Designing a minibinder against ribosomal protein bS20

The starting design was a helical minibinder of 93 residues, modelled with its first two helices lying against the small ribosomal subunit protein bS20 from the SAR202 cluster. Every structure and every effect on binding described here was computed, and none was measured.

Target sequence: MPAAKARRQSVKNSQRNGSVRTATRTSIGKALRSVEGGDVDAATTSVGDAIRSIDLAVRKGLMHRNAAARRKSRISARLNKLQNA

Starting binder sequence: DELEKLFNKAEDRLEKRLRRRGMKPVAIDLVLNLLDDYYEDVSPEAALAVARAMAAGQGPGAPPAVLASLTPEQRRKHRRIVRRLRRVIRRAQ

Computed backbone of the complex, before any changes:
Amino acid sequence: MPAAKARRQSVKNSQRNGSVRTATRTSIGKALRSVEGGDVDAATTSVGDAIRSIDLAVRKGLMHRNAAARRKSRISARLNKLQNA
Amino acid sequence: DELEKLFNKAEDRLEKRLRRRGMKPVAIDLVLNLLDDYYEDVSPEAALAVARAMAAGQGPGAPPAVLASLTPEQRRKHRRIVRRLRRVIRRAQ
Repeated sequence: MPAAKARRQSVKNSQRNGSVRTATRTSIGKALRSVEGGDVDAATTSVGDAIRSIDLAVRKGLMHRNAAARRKSRISARLNKLQNA
Repeated sequence: DELEKLFNKAEDRLEKRLRRRGMKPVAIDLVLNLLDDYYEDVSPEAALAVARAMAAGQGPGAPPAVLASLTPEQRRKHRRIVRRLRRVIRRAQ
């Protein structure tokens, strides 16, 4: 394959990874805001979505698993407090 | 590995300080997530310095020596994240 095709693939991969990284950070923020809003059902859904997005980012090598564990632990702890309040 | 452990300790100290000052838990988590972003996007070494300074009661920002060690790209990301940190902290007061 010519170098031009390899470069197009690399650029596409870079853009896709940036999208995943951004989407993950957005989902974490949404989860925290949903917990702050106090709606248990909405918060449960949003935290679940964030956890799935974090796990995807780890699989893609975009987030270190230790960082993922910290972020998941924080949003899970907030959901747990809301559910048991 | 050692640097990440020190960073985690600095985050724990910062969390305790912010809680003592009455910051709401969600706002604290937003601050810690931004520091995690800083660790990943700017520099683990710089992130540790920023986290330690904040845990000691200083505002978000890096010491001059740390700023001098950053590339222009890292400095751009540093400025962007510090601006967001300041916004979160300001709104939580």

The binder faced a strongly basic surface. Its first helix reached the target's N66 and R70 through E4, N8 and E11. Its second helix presented the acidic residues D29, D36, D37, E40 and D41 to the target's R25, R70, R71, R74 and R78, while binder V26 and L30 rested against the target's L32. Each variant was made from, and compared with, the best design up to that point, called the parent. All swaps were in the binder.

1. The first variant combined F to Y at position 7, L to E at position 30 and D to E at position 36. F7, in the first helix, had only grazed target R70. In the second helix, L30 had rested against target L32, and D36 had formed salt bridges with target R70 and R74. What the three swaps did, basically, was boost predicted binding, and the variant became the parent. Y7 now lay against R70, while E30 hardly reached the target's leucine. Binder E36 kept the R70 salt bridge, gave up the one to R74, lay along target A67 and R71, and made a backbone hydrogen bond with R71. Binder E11 switched from R70 to R74, and binder Y39 settled against target H64 and A67. The longer side chains at 7 and 36 may have fitted this surface better, but the credit could not be divided from this variant alone.

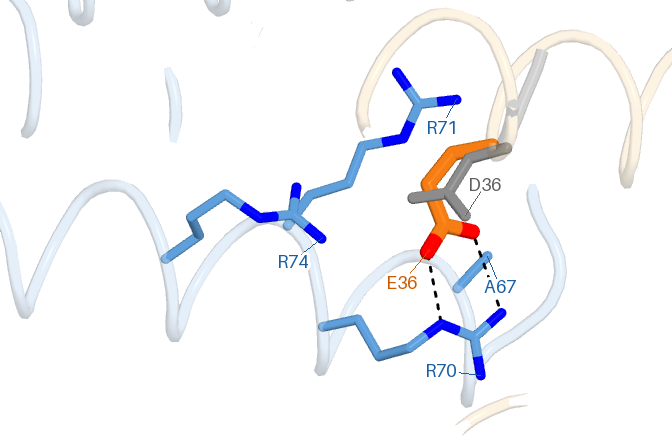
D to E at position 36, with the old side chain in gray, the new one in orange, and target A67, R70, R71 and R74 in blue. The close-ups each come from a single predicted structure, whose polar contacts are dashed; the text goes by what most predictions agree on, which may be fewer bonds.

2. The next swap was P to L at position 25, in the second helix, where the proline had made only glancing contact with target R78. What it produced, where the target was concerned, was far weaker predicted binding, and the parent was kept. The leucine reached the target's L32, E36 and R78, but the binder shifted as a whole. Binder Y7 left R70, binder D29 lost its salt bridge to R78, and binder R19 came close to that same positive charge. The new local contacts were probably a poor trade for the disturbance elsewhere.

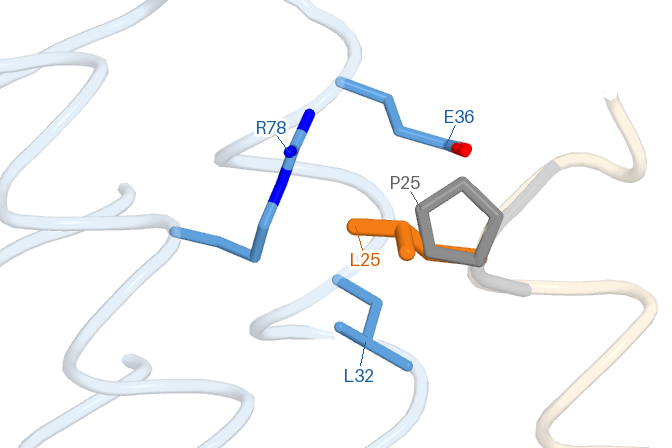
P to L at position 25 beside target L32, E36 and R78, with the parent laid onto the variant's pose.

3. L to W at position 32 enlarged a second-helix side chain that had rested against target R74. Taken on its own, the swap appeared to disfavor predicted binding strongly, and it was dropped. The tryptophan touched both R71 and R74, but the pose moved, and the salt bridges from binder E4 to R70 and from binder D29 to R78 were lost, although others formed. The ring was probably too bulky to fit without displacing the helix.

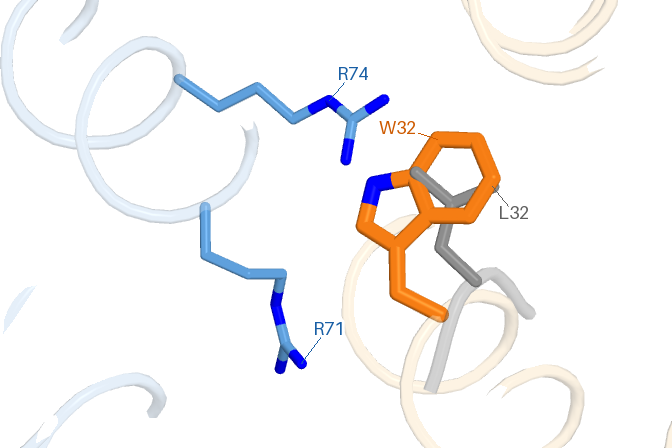
L to W at position 32 beside target R71 and R74, with the parent laid onto the variant's pose.

4. Y to F at position 7 removed the hydroxyl from the ring that lay against target R70, reversing one swap from the first variant. Predicted binding went down sharply, so the tyrosine stayed. The phenylalanine had no lasting contact with the target, and binder E4 lost its hold on N66 and R70. This variant isolated position 7 and showed that tyrosine mattered in this parent. Its polar ring may have been the better neighbor for an arginine, although no hydrogen bond from the hydroxyl had been seen.

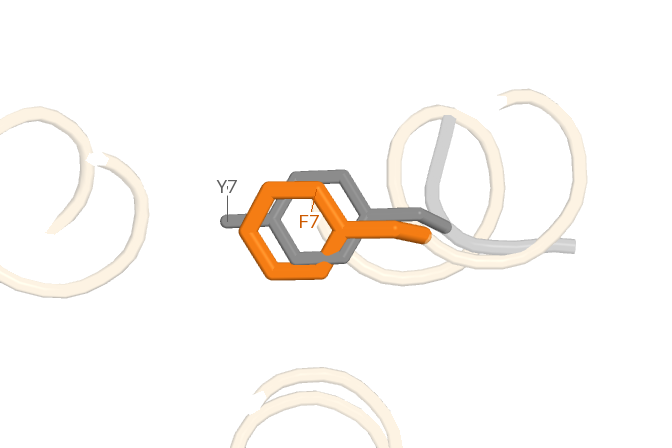
Y to F at position 7, with the parent laid onto the variant's pose.

5. E to D at position 4 shortened an acid in the first helix that had touched target N66 and formed a salt bridge with target R70. The predicted effect on binding was positive, and this variant became the parent. The aspartate kept both interactions and added a hydrogen bond to N66. Elsewhere, binder V26 left target L32, and binder N33 lost its hydrogen bond to R74. The shorter, less flexible side chain may have held its carboxylate in a better place between N66 and R70.

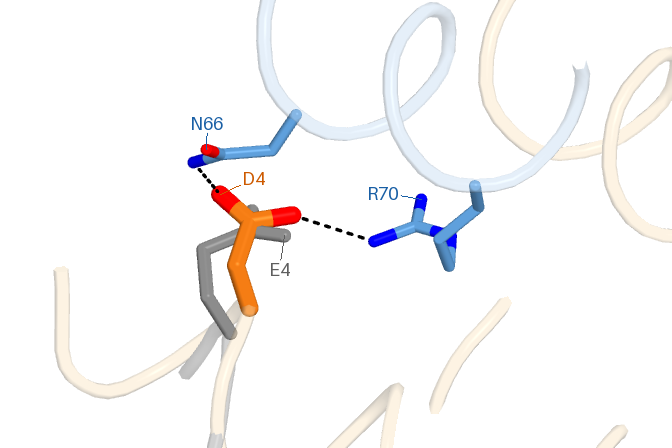
E to D at position 4, with target N66 and R70.

6. L to R at position 32 put a positive charge where the binder's leucine had leaned on target R74. What this did, basically, was reduce predicted binding by a wide margin, and the leucine was retained. The variant could not be placed reliably on the target, so no new contacts could be read. Repulsion from the target's arginines was a plausible cause, along with the loss of a compact nonpolar side chain.

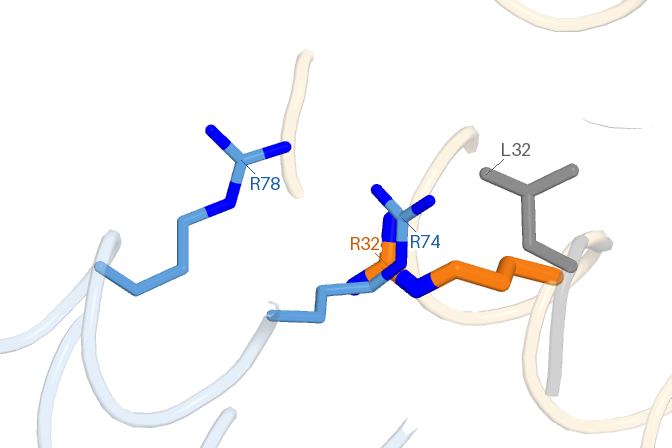
L to R at position 32 near target R74 and R78, with the variant laid onto the parent's pose.

7. Y to F at position 39 took the hydroxyl from a second-helix ring that rested against target H64 and A67. The swap produced weaker predicted binding and was not carried forward. The phenylalanine touched the same residues, and binder D29 even gained contact with R74, so the contacts did not explain the decline.

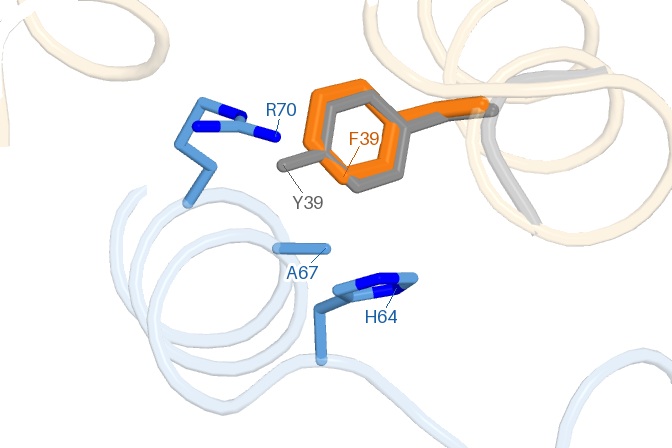
Y to F at position 39, with target H64, A67 and R70.

8. L to E at position 32 offered a negative charge to target R74 in place of the leucine's nonpolar contact. Taken on its own, it appeared strongly unfavorable for predicted binding, and the parent stood. No dependable arrangement of the complex emerged. Since both charges had now fared badly here, repulsion alone could not account for the position's behavior. An arginine has a hydrocarbon stretch beneath its charged tip, and position 32 probably served to cover that part of R74.

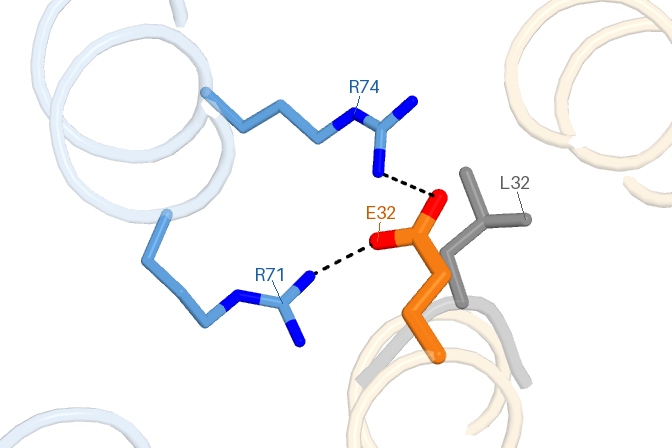
L to E at position 32, with target R71 and R74.

9. D to P at position 37 replaced a second-helix aspartate that had formed salt bridges with target R25 and R71. Binding, as predicted, went down steeply, and the aspartate was kept. The proline still touched R25 but could make neither salt bridge. Binder E36 also lost its backbone hydrogen bond with R71, binder Y39 left A67, and binder D4 lost its hydrogen bond to N66. Proline lacks the amide hydrogen that a helix normally uses, so local distortion probably compounded the loss of charge.

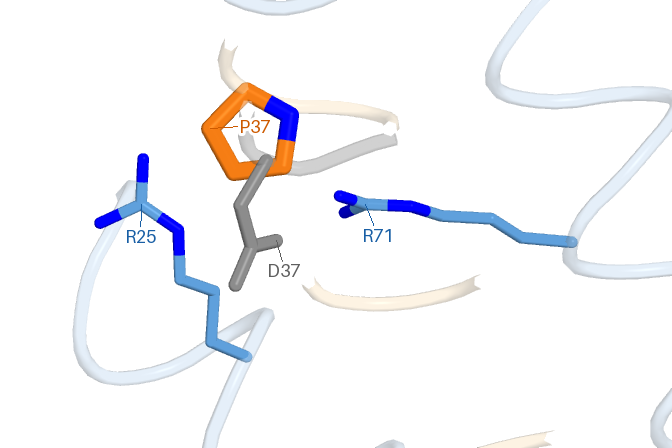
D to P at position 37, with target R25 and R71.

10. L to I at position 32 moved the branch point of the side chain lying against target R74, without changing its size. The computed effect on binding was positive, and the variant became the parent. The isoleucine kept the R74 contact, and neighboring binder N33 gained a backbone hydrogen bond with R71, while a few contacts were lost, including the salt bridge from binder E11 to R74. Together with the tryptophan, arginine and glutamate variants, this suggested a site suited to a medium-sized aliphatic group, with isoleucine perhaps the closer fit.

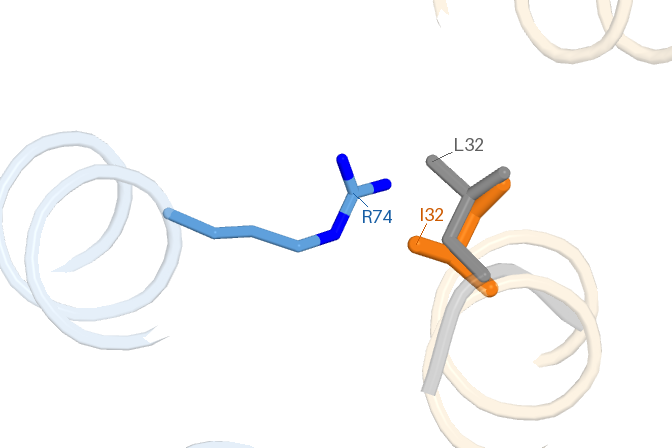
L to I at position 32, with target R74.

11. This variant combined I to Q at position 32, Y to T at position 39 and P to Q at position 44. I32 had lain against target R74, Y39 against target H64 and A67, and P44, in the third helix, against H64. What the combination did was greatly reduce predicted binding, and none of it was kept. The binder's position on the target became uncertain. Replacing nonpolar or aromatic surfaces with polar ones probably weakened the packing at both R74 and H64, but no single swap could be blamed.

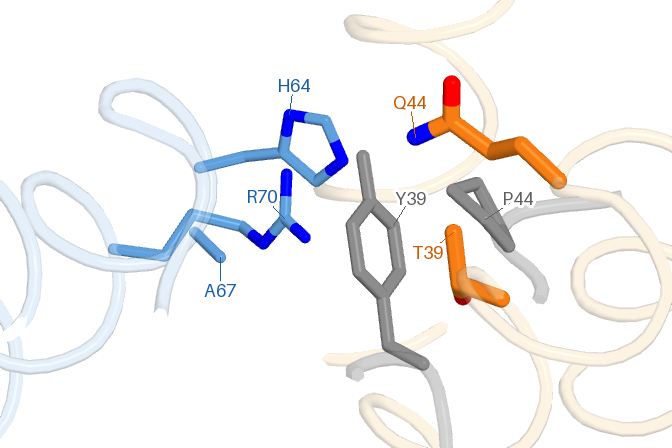
Y to T at position 39 and P to Q at position 44, with target H64, A67 and R70.

12. Next came E to D at position 15, I to Y at position 32 and E to V at position 40. E15, in the first helix, had formed salt bridges with target R74 and R78, and I32 had touched R74. E40 had lain against the target's loop at M63 and H64, hydrogen bonding to H64 and its backbone. Together the swaps produced much weaker predicted binding, leaving the parent in place. The model gave no trustworthy complex. A shorter reach at 15, a bulky ring at 32 and a side chain unable to hydrogen bond at 40 could each have contributed.

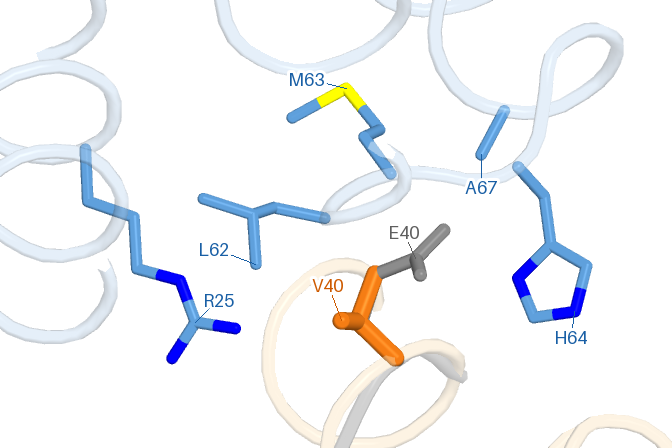
E to V at position 40 near target R25, L62, M63, H64 and A67, with the variant laid onto the parent's pose.

13. Another variant joined Y to F at position 7, D to L at position 29 and E to D at position 36. Y7 had rested against target R70. D29 had touched target L32 and formed salt bridges with R74 and R78, and binder E36 had paired with R70 while lying along R71. Taken together, the swaps appeared to disfavor predicted binding heavily, and they were discarded. No convincing binding mode was found. Phenylalanine at 7 had already been costly alone, so the result could not establish how much the lost charge at 29 or the shorter acid at 36 mattered.

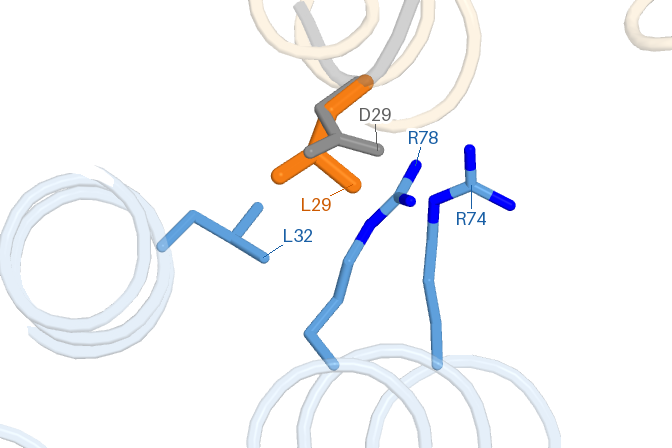
D to L at position 29 near target L32, R74 and R78, with the variant laid onto the parent's pose.

14. P to L at position 44 exchanged the third-helix proline that sat against target H64. Predicted binding went down, and the proline remained. Although larger, the leucine made no consistent contact with the target. The proline's compact, rigid ring probably presented a surface to the histidine that a flexible side chain did not reproduce.

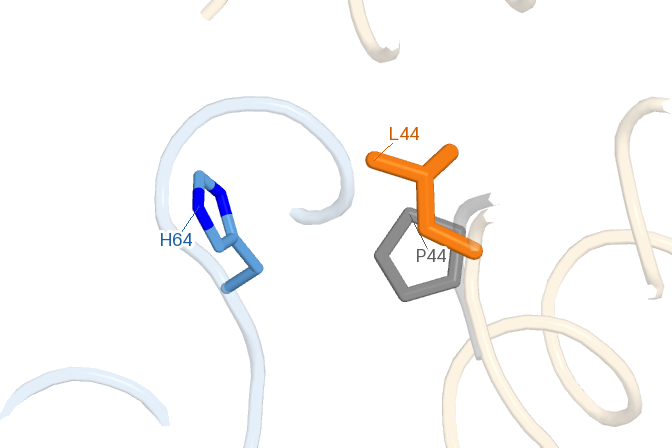
P to L at position 44, with target H64.

15. D to E at position 29 lengthened the acid that touched target L32 and paired with target R74 and R78. The predicted effect on binding was about neutral, so the parent was not replaced. The glutamate preserved these interactions and also lay against R78, while binder V26 regained contact with the target's L32 and E36. The long, mobile arginines could presumably accommodate an acid of either length.

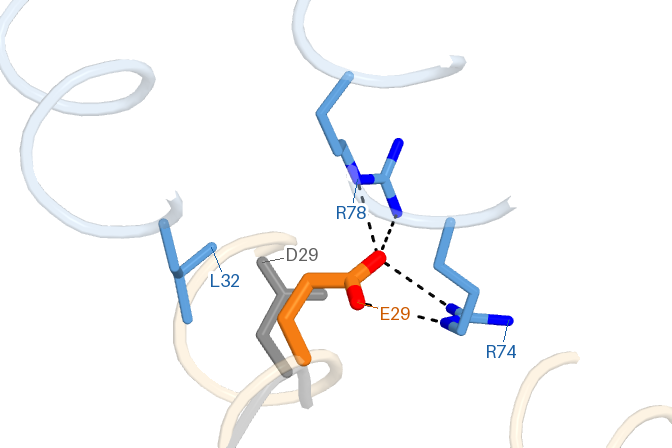
D to E at position 29, with target L32, R74 and R78.

16. E to Y at position 15 put an aromatic ring in place of the glutamate that had paired with target R74 and R78. What this did, basically, was cut predicted binding severely, and the glutamate stayed. The variant could not be positioned on the target with any certainty. Tyrosine had suited R70 at position 7, but here a neutral, bulky ring was probably no substitute for a negative charge shared between arginines.

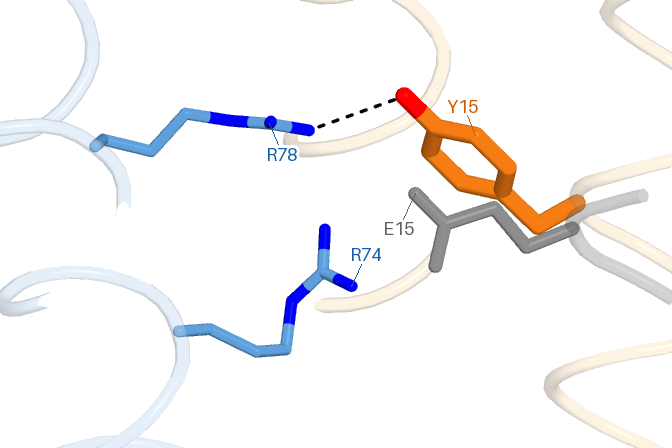
E to Y at position 15, with target R74 and R78.

17. N to D at position 33 added a charge to the second-helix residue that had made a backbone hydrogen bond with target R71. What it produced was weaker predicted binding, and the asparagine was kept. The aspartate retained the hydrogen bond and gained a salt bridge to R71, so the contacts alone did not explain the result. One possibility was that another acid so near binder D29, E36 and D37 cost more in repulsion and lost hydration than the salt bridge returned.

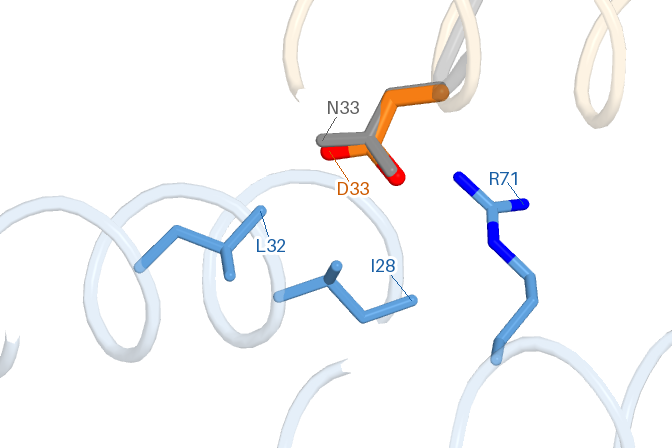
N to D at position 33, with target I28, L32 and R71.

The best design overall was variant 10. It differed from the start by carrying D4, Y7, E30, I32 and E36. Its predicted binding was far better than that of the starting design, and its interface was modelled with confidence.

Final binder sequence: DELDKLYNKAEDRLEKRLRRRGMKPVAIDEVINLLEDYYEDVSPEAALAVARAMAAGQGPGAPPAVLASLTPEQRRKHRRIVRRLRRVIRRAQ

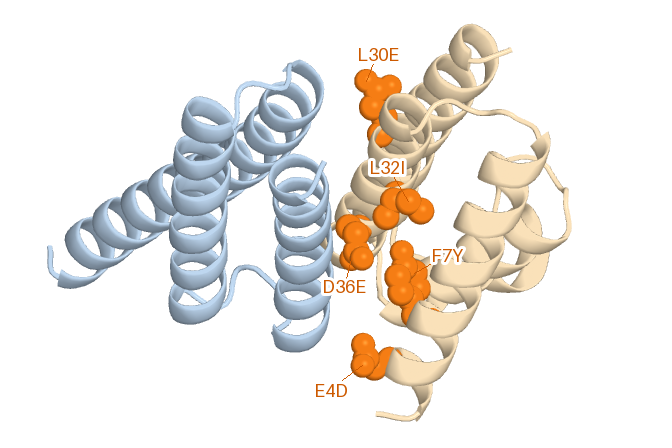
The whole final complex, with the target in pale blue, the binder in pale orange and the side chains that differ from the start as orange spheres.

For this target, the predictions favored well-placed acids facing the arginines. Binder E15 and D29 paired with target R74 and R78, binder E36 with R70, D37 with R25 and R71, and D41 with R25. Either acid served at position 29, while aspartate was preferred at position 4, beside target N66. Binder N8 and N33 added hydrogen bonds with R70 and R71, and E40 with the target's loop at H64. Positions 8, 36, 40 and 41 were never varied alone, so their roles rested mainly on the modelled contacts.

The predictions also favored particular shapes among those charges: tyrosine at binder position 7 against target R70, a medium-sized aliphatic residue at 32 against R74, preferably isoleucine, tyrosine at 39 against H64 and A67, and proline at 44 against H64. They argued against charge or a bulky ring at 32, phenylalanine at 7 or 39, leucine in place of the prolines at 25 and 44, tyrosine at 15, and proline within the helix at 37. Even on so basic a surface, an extra acid at 32 or 33 lowered predicted binding, so negative charge was favored only in particular places.